Student: The target is a helix-turn-helix transcriptional regulator from Bacillales.

Target sequence: METELLMCGYSHHTAPFYSDAHGQSMPGYLFRLQTEGAASALNEGKMETIGAGDLLLIGPGDTYRLVIEAQEHPQRGHVVFSSDYYLSCRGTWLNDWWDARQRPLLSRIHYEERLLPLWRMLILERRRLEGGQAELADYLLRTICLTIDRQLDERSAARGRPFIAARLKSYIEEHASRPFSLEEPAAHVGLSVSRISHLFKACYGKTIVEYTQEIRLTIALERLRYSVMTLEQIAESCGFGSYSYFFRVFRKKYGLSPSDYRAAHAPELATGANRGVRTAQAQAPASRSRLSAQHRGRSNPS

Starting minibinder: MEEIFKIDGIELEISADPEDKEELKEAIRKLWKELVSRTSSYDAHLEFMIQVNEFLKENGIDLSLEDIFDIIRE

Predicted structure:
């Protein structure tokens, strides 16, 4: 086995406590997840207050120092109250995992849905009367490590440019079939129009307008092939607002007109032979002019 | 040799012949089992290993915290 669980459990403190290794190497790695109340922990040379959701990852070269002391509680006054889940471990798999990337000593994470249940399963396996199964504990510990990595990546993505860009992308995909101004997705993510335009381009290699056009064109291709709608009805229902604009964007993207595309890929619809066979009728979206006018008139590329 | 460890309000008394290594290890394991039955705090458990280590050093036995953990888990 490439993992060894040294200790795991749940701590609850109602009296002051000071903890460190007194300059010695810790017995393996320590993962400590605060779940209730408060404590203070050494991070980058400075004692920081920690609370629910704060995860400590202590390994070789790190100093573990924790102070638990009284704090104001709204109902109980000045009391000591701190709870955590912990594990300590060692092994060659953990050394490889630890060395594969840099991780902050202290991070705020979302733990309640996945990480905490896994931790509780590990504690239960360790505490079985007949003894735990070493292989099951090994898989649970590796799963905890990889789940920590996922939570760290999700937190970094949530604060970073890729998360905001992904929310913009989802908004565009949901709303593309109607006109919208760039103020709408900007408000959705809490940024300016200029900021979202730059961010989206940096993350996806194309502008918001270009991506919106691609989504609209995909819908238009389906309606050219499978509906009896006129070219003008297709332009309006896909959020282009006018046939002239639809024609230019379509031809630029595909190298032929919408009419020529229909003739090539749905000749029965081009001749009117299937006039009596219909699928669903699309209604025109509300306003089309805001996206076209604002984007064409701004400094962002289009 | 004798010592009282005070950890998080818990008192643990050790008495063992330092020349009888098996007796000493078993005494440490007995105190560890008592400590873990009374608290699940990692910080109390770490403090136990530190105090045991300091006690052993005062009696000429130089071990790492990892060595002490290896003793208590046997």
């Amino acid at each position: 086995m490439e993992t060894e669980l040294l200790m795991c459990g749940y701590s609850h403190h109602t009296a002051p406590f000071y903890s460190d290794a007194h300059g010695q190497s810790m017995p393996g790695y320590l993962f400590r997840l605060q779940t209730e109340g408060a404590a203070s922990a050494l991070n980058e040379g400075k004692m920081e207050t920690i609370g629910a959701g704060d995860l400590l990852l202590i390994g070789p070269g790190d100093t573990y120092r924790l102070v638990i002391e009284a704090q104001e509680h709204p109902q109980r006054g000045h009391v000591v109250f701190s709870s955590d889940y912990y594990l300590s471990c060692r092994g060659t798999w953990l050394n490889d995992w630890w060395d594969a990337r840099q991780r902050p000593l202290l991070s705020r994470i979302h733990y309640e849905e996945r990480l905490l249940p896994l931790w509780r399963m590990l504690i239960l396996e360790r505490r079985r009367l007949e003894g735990g199964q070493a292989e099951l504990a090994d898989y649970l510990l590796r799963t905890i490590c990889l789940t920590i990595d996922r939570q760290l990546d999700e937190r970094s993505a949530a604060r970073g440019r890729p998360f905001i860009a992904a929310r913009l992308k989802s908004y565009i995909e949901e709303h593309a079939s109607r006109p919208f101004s760039l103020e709408e997705p900007a408000a959705h993510v809490g940024l300016s129009v200029s900021r979202i335009s730059h961010l989206f381009k940096a993350c996806y290699g194309k502008t918001i307008v270009e991506y919106t056009q691609e989504i609209r064109l995909t819908i238009a291709l389906e309606r050219l092939r499978y509906s009896v709608m006129t070219l003008e009805q297709i332009a309006e229902s896909c959020g282009f607002g006018s046939y002239s604009y639809f024609f230019r964007v379509f031809r630029k993207k595909y190298g032929l007109s919408p009419s020529d595309y229909r003739a090539a890929h749905a000749p029965e619809l081009a001749t009117g032979a299937n006039r009596g066979v219909r699928t669903a009728q699309a209604q025109a979206p509300a306003s089309r002019s805001r996206l076209s006018a604002q984007h064409r008139g701004r400094s962002n590329p289009s | 040799m004798e010592e009282i460890f005070k950890i998080d309000g818990i008192e643990l008394e050790i008495s063992a012949d330092p020349e009888d290594k098996e007796e000493l290890k078993e005494a440490i394991r007995k105190l560890w089992k008592e400590l873990v039955s009374r608290t699940s705090s990692y910080d109390a458990h770490l403090e136990f290993m530190i105090q045991v280590n300091e006690f052993l050093k005062e009696n000429g036995i130089d071990l790492s915290l990892e060595d002490i953990f290896d003793i208590i888990r046997e």

All structures and outcomes here come from computation, not experiment.

Would you keep the binder variant with D43E and F69K, or drop it?

Tutor: Drop it; predicted binding suffers badly. The binder's Asp43 hydrogen-bonds to target Ser19 and Tyr64, while its Phe69 rests against target Leu6 and Met7. The variant has no reliable bound structure. Glutamate may overshoot those hydrogen bonds, and lysine may bring charge to a nonpolar patch.

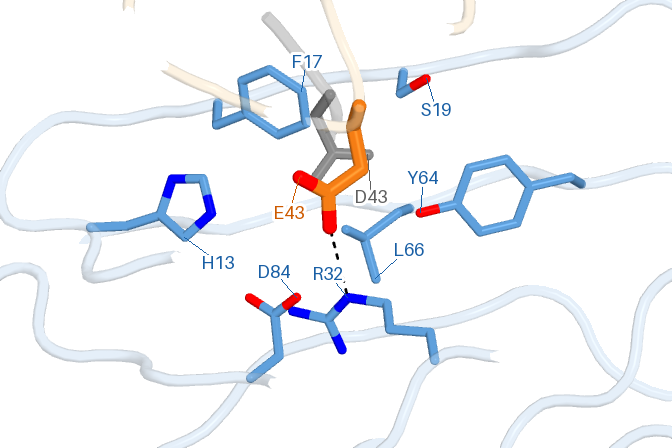
D43E, with the old side chain gray, the new one orange, and target residues including Phe17, Ser19 and Tyr64 blue. In every panel, a dashed line is a polar contact in that particular model; a bond that most other predictions lack is treated as absent in the text.

Student: With F69Q and D70S, is binding tightened or loosened?

Tutor: Greatly loosened, by the look of the prediction, which cannot place the binder with confidence. Glutamine probably suits target Leu6 and Met7 less than phenylalanine does, and serine cannot replace binder Asp70's salt bridge to target Arg90.

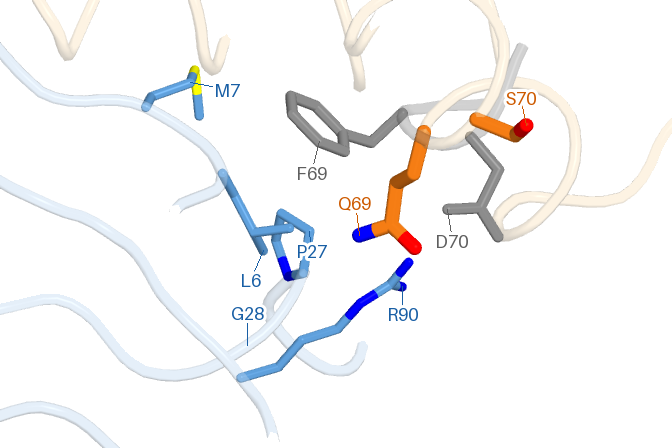
F69Q and D70S, laid onto the earlier pose near target Leu6, Met7 and Arg90.

Student: True or false: Y42F, I50V and N53A together strengthen binding.

Tutor: True, predicted binding improves, making this the incumbent. Binder Phe42 keeps tyrosine's place among target Met7, Met26, Leu30, Tyr64 and Tyr86, so the hydroxyl seems dispensable in this largely hydrophobic pocket. Binder Val50 still meets target Ala21 and His22. The binder loses Asn53's hydrogen bond to target Gln24, but its Glu54 gains one to target His22. No substitution can be credited alone.

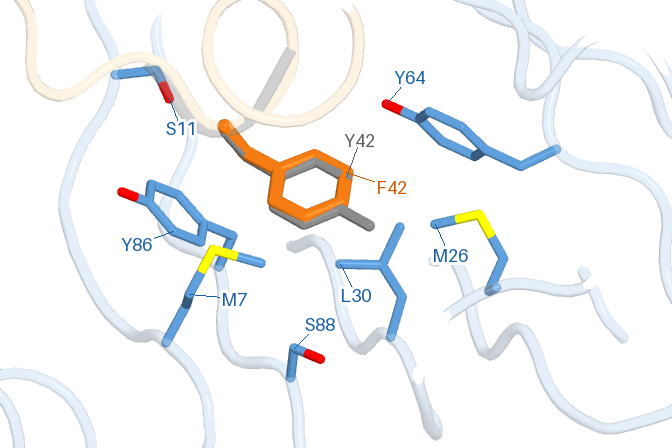
Y42F amid target Met7, Met26, Leu30, Tyr64 and Tyr86.

Student: Does the I7V, D43N, L46M and D70I variant lose or gain affinity relative to the incumbent?

Tutor: It loses much of its predicted affinity, and its placement is uncertain. Binder Ile7 has no consistent target contact, whereas its Leu46 lies against target Asp20, Met26 and Tyr64. Methionine might disturb that fit, asparagine could weaken the bonds to target Ser19 and Tyr64, and isoleucine cannot pair with target Arg90.

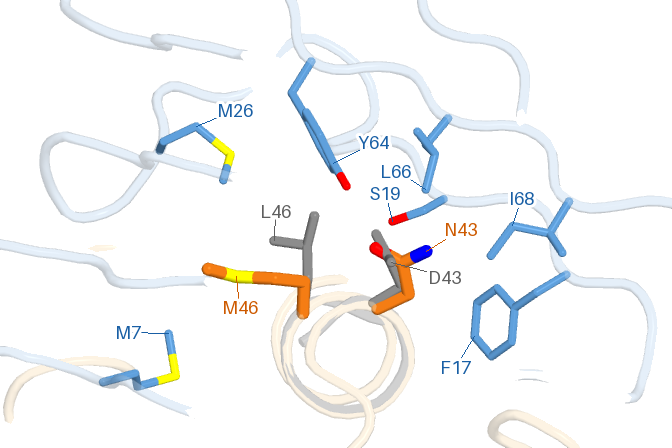
D43N and L46M, superimposed on the earlier pose beside target Ser19, Met26 and Tyr64.

Student: I'm deciding whether to order the D8A, E54R and L65T variant. Does it bind better or worse than the incumbent?

Tutor: Worse; modelled binding drops sharply. Binder Ala8 still touches target Phe17, but E54R forfeits the hydrogen bond to target His22. L65T trades packing against target Gln24 and Pro27 for a hydrogen bond to target Ser25's backbone, perhaps a poor exchange. Binder Asp43 also loses hold of target Ser19.

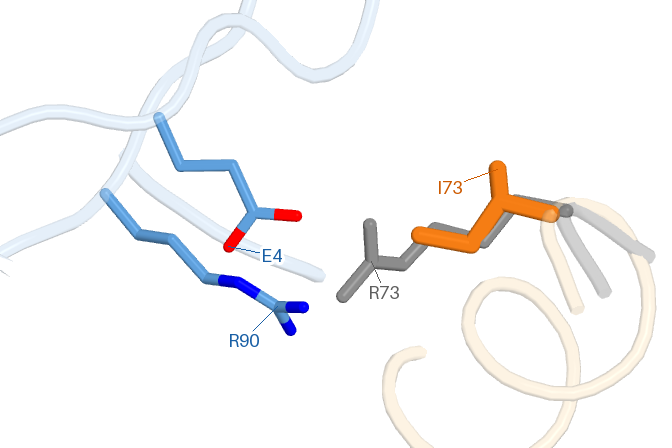
L65T beside target Gln24, Ser25 and Pro27.

Student: Would you keep or drop H45K with R73I?

Tutor: Keep it; computed binding improves, and it becomes the incumbent. Binder His45 only grazes target Met7 and Tyr86, whereas lysine lies along the methionine and hydrogen-bonds to the tyrosine. R73I gives up a salt bridge to target Glu4 but removes a positive charge near target Arg90. Better contact, less repulsion or both could explain the gain.

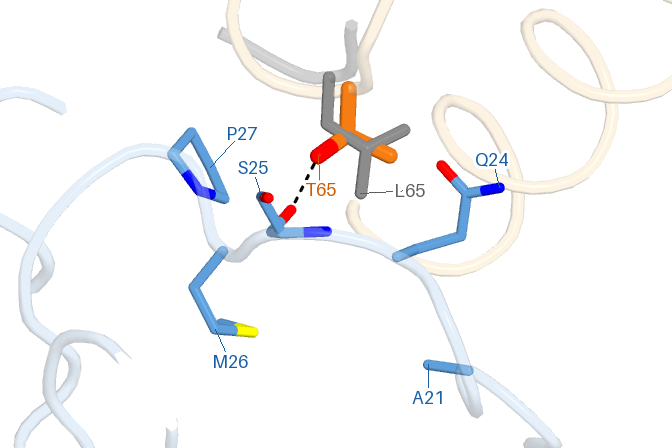
R73I near target Glu4 and Arg90.

Student: Do S64Q and E66D tighten or loosen binding?

Tutor: They loosen it, going by the prediction. Binder loop position 64 hardly reaches target Gln24 either way. In the binder's third helix, Glu66 forms a salt bridge with target Arg90 that aspartate loses, probably because it is shorter. Binder Glu54's hydrogen bond to target His22 disappears too.

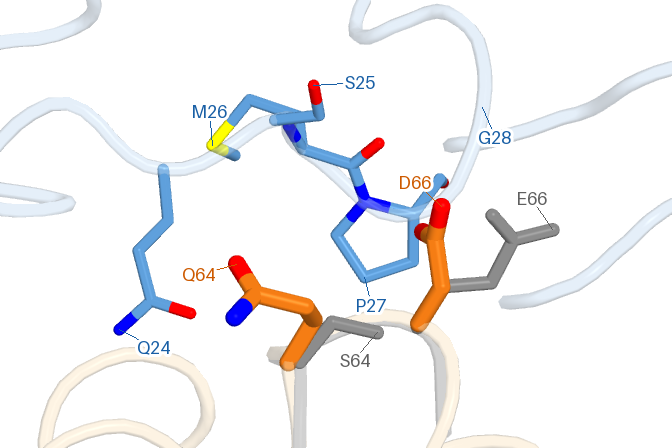
E66D and S64Q near target Gln24, Met26 and Pro27, with the old binder laid onto the new pose.

Student: True or false: D43S with A53E strengthens binding.

Tutor: False; predicted binding gets much weaker, with no dependable pose. Serine may be too short to reproduce binder Asp43's bonds to target Ser19 and Tyr64. Binder Ala53 merely brushes target Gln24, so the contacts say little about glutamate there.

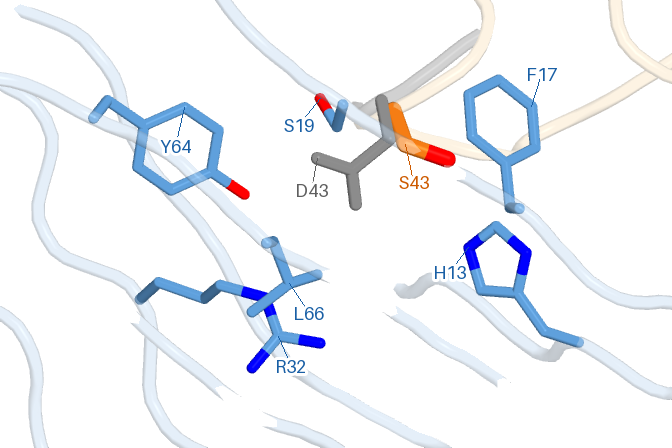
D43S, overlaid on the earlier pose among target Phe17, Ser19 and Tyr64.

Student: Is affinity gained or lost with D43L, E66S and D70R?

Tutor: A large loss is predicted, and the bound arrangement is unresolved. Leucine's side chain cannot hydrogen-bond to target Ser19 or Tyr64. The binder also gives up the acids that pair with target Arg90, which its new Arg70 might repel.

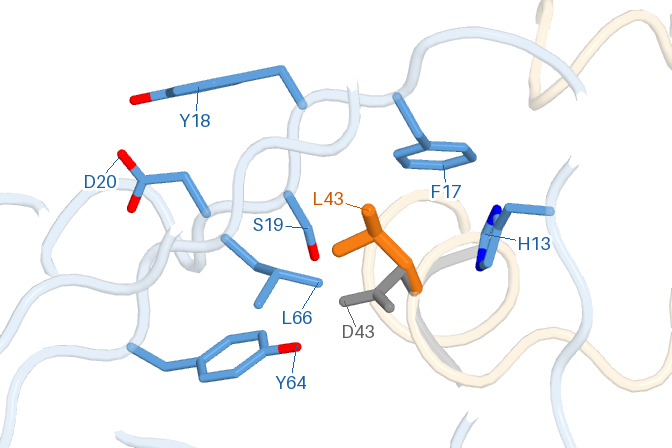
D43L, placed on the earlier pose near target Phe17, Ser19 and Tyr64.

Student: If I order S41D with K45I, should I expect better or worse binding than the incumbent's?

Tutor: Worse; expected binding drops steeply. Binder Asp41 keeps serine's hydrogen bond to target His13 and adds one to target Ser11. Binder Ile45 still meets target Met7 but lacks lysine's hydrogen bond to target Tyr86. That loss, or the cost of partly burying aspartate, may outweigh the added contact.

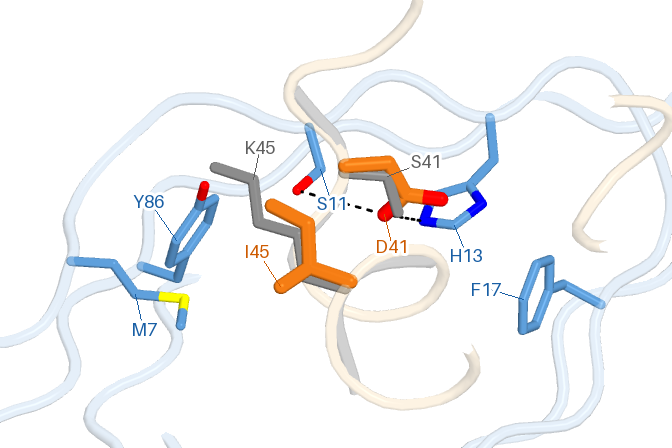
S41D and K45I with target Met7, Ser11, His13 and Tyr86.

Student: Is the L46F, V50N and L65I variant one to keep or drop?

Tutor: Drop it; modelled binding suffers greatly. Binder Ile65 preserves leucine's packing, and binder Phe46 additionally reaches target Ala21, but V50N loses the snug contact with target Ala21 and His22. Binder Asp43 leaves target Ser19 for His13 and Arg32. The bulkier ring or the polar asparagine may unsettle the binder's second helix.

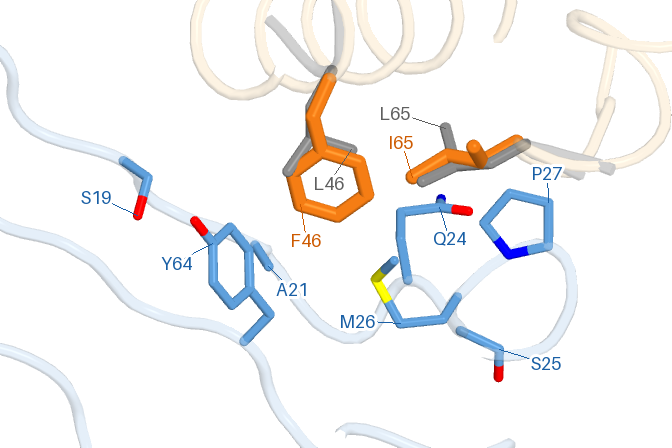
L46F and L65I near target Ala21, Gln24, Met26, Pro27 and Tyr64.

Student: With W32L, D43Y and E66Q, is binding tighter or looser?

Tutor: Far looser, by the look of the prediction, and no trustworthy pose emerges. Leucine may cover target Met7 less well than binder Trp32 does, tyrosine could crowd the site around target Ser19, and neutral glutamine cannot form a salt bridge with target Arg90.

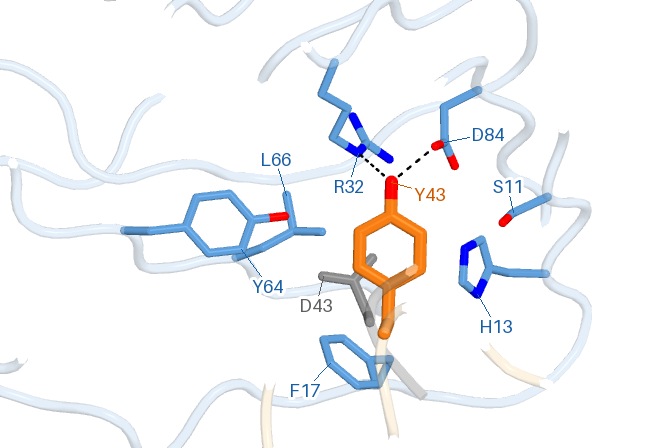
D43Y among target His13, Phe17, Arg32 and Tyr64.

Student: True or false: combining F42L, D43N, S64A and E66R strengthens binding.

Tutor: False; computed binding is far weaker, and the new contacts are unknown. Binder Ser64 is peripheral, but leucine may underfill binder Phe42's pocket, asparagine may alter the bonds to target Ser19 and Tyr64, and arginine could repel target Arg90.

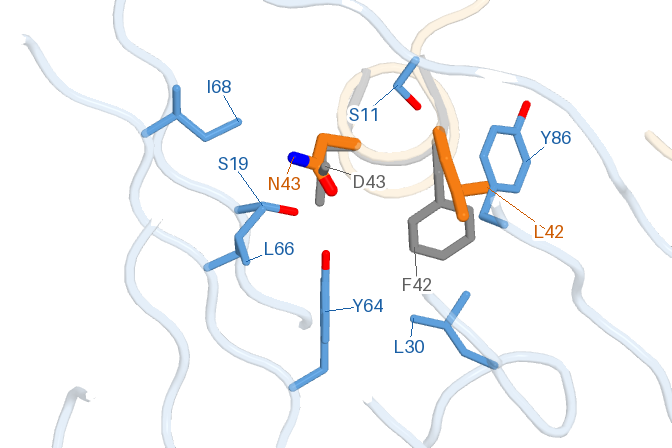
D43N and F42L, laid onto the earlier pose near target Ser19, Leu30, Tyr64 and Tyr86.

Student: Does the S37A, S40D, E47S and F69V variant lose or gain affinity against the incumbent?

Tutor: It gains predicted affinity and becomes the incumbent. Binder Asp40 loses serine's hydrogen bond to target Tyr10's backbone but forms a salt bridge with target Arg127, a plausible benefit. Binder Val69 keeps target Leu6 and exchanges Met7 for Pro27, while binder Met49 picks up target Met7. Binder Ser47 still touches target Phe17, and binder position 37 remains without steady contact. Their separate contributions are unknown.

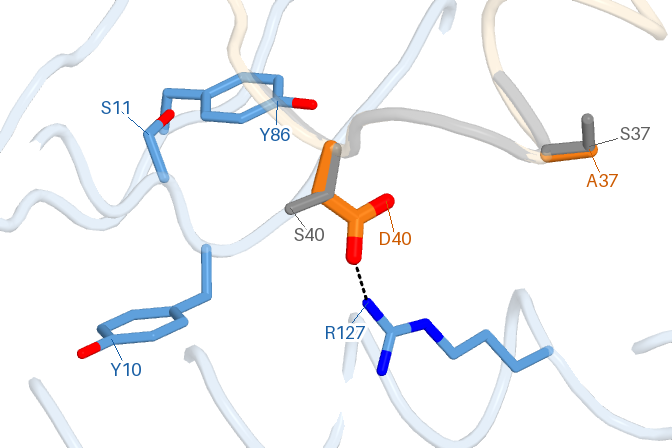
S40D and S37A, shown with target Tyr10, Tyr86 and Arg127.

Student: I'm considering ordering the F42R, L46F, S47R and E66N variant. Is it better or worse than the incumbent?

Tutor: Much worse; predicted binding drops, leaving no credible pose. F42R would put charge into a hydrophobic pocket, L46F may crowd target Met26 and Tyr64, and E66N removes a partner for target Arg90. The effect of S47R beside target Phe17 is unclear.

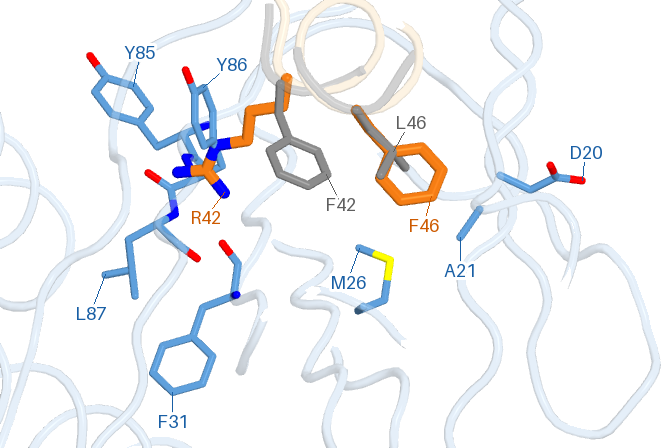
F42R and L46F, superimposed on the earlier pose near target Asp20, Met26 and Tyr86.

Student: Which design comes out best overall?

Tutor: The incumbent carrying S37A, S40D, Y42F, H45K, E47S, I50V, N53A, F69V and R73I. It is predicted to bind far better than the starting design, with a confidently modelled interface.

Final sequence: MEEIFKIDGIELEISADPEDKEELKEAIRKLWKELVARTDSFDAKLSFMVQVAEFLKENGIDLSLEDIVDIIIE

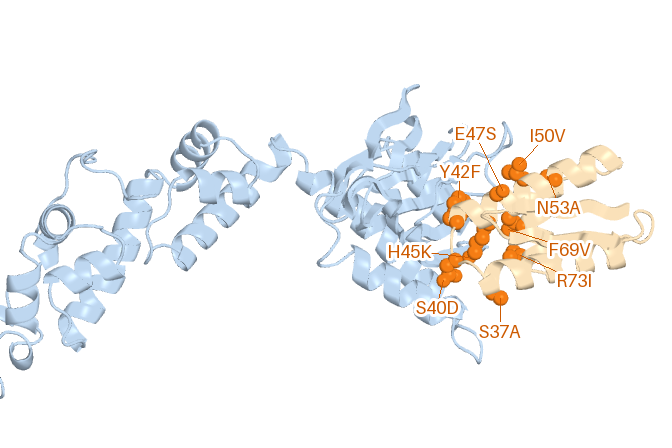
The whole final complex, with the target pale blue, the binder pale orange and side chains differing from the start as orange spheres.

Student: What does this target want from a binder?

Tutor: Substitutions always come in groups here, so individual preferences are inferences. The predictions favor an interface centred on the binder's second helix: an aromatic ring at 42 for the hydrophobic pocket, aspartate at 43 for target Ser19 and Tyr64, lysine at 45 for target Met7 and Tyr86, leucine at 46, and a compact nonpolar residue at 50.

Around that core, they favor binder Asp40 facing target Arg127, hydrophobic side chains at binder positions 65 and 69, and binder Glu66 and Asp70 paired with target Arg90. They disfavor charge in the pocket, polar replacements at binder positions 50, 65 and 69, and positive charge near target Arg90. Every variant that replaces binder Asp43, even with glutamate or asparagine, is predicted to bind far worse.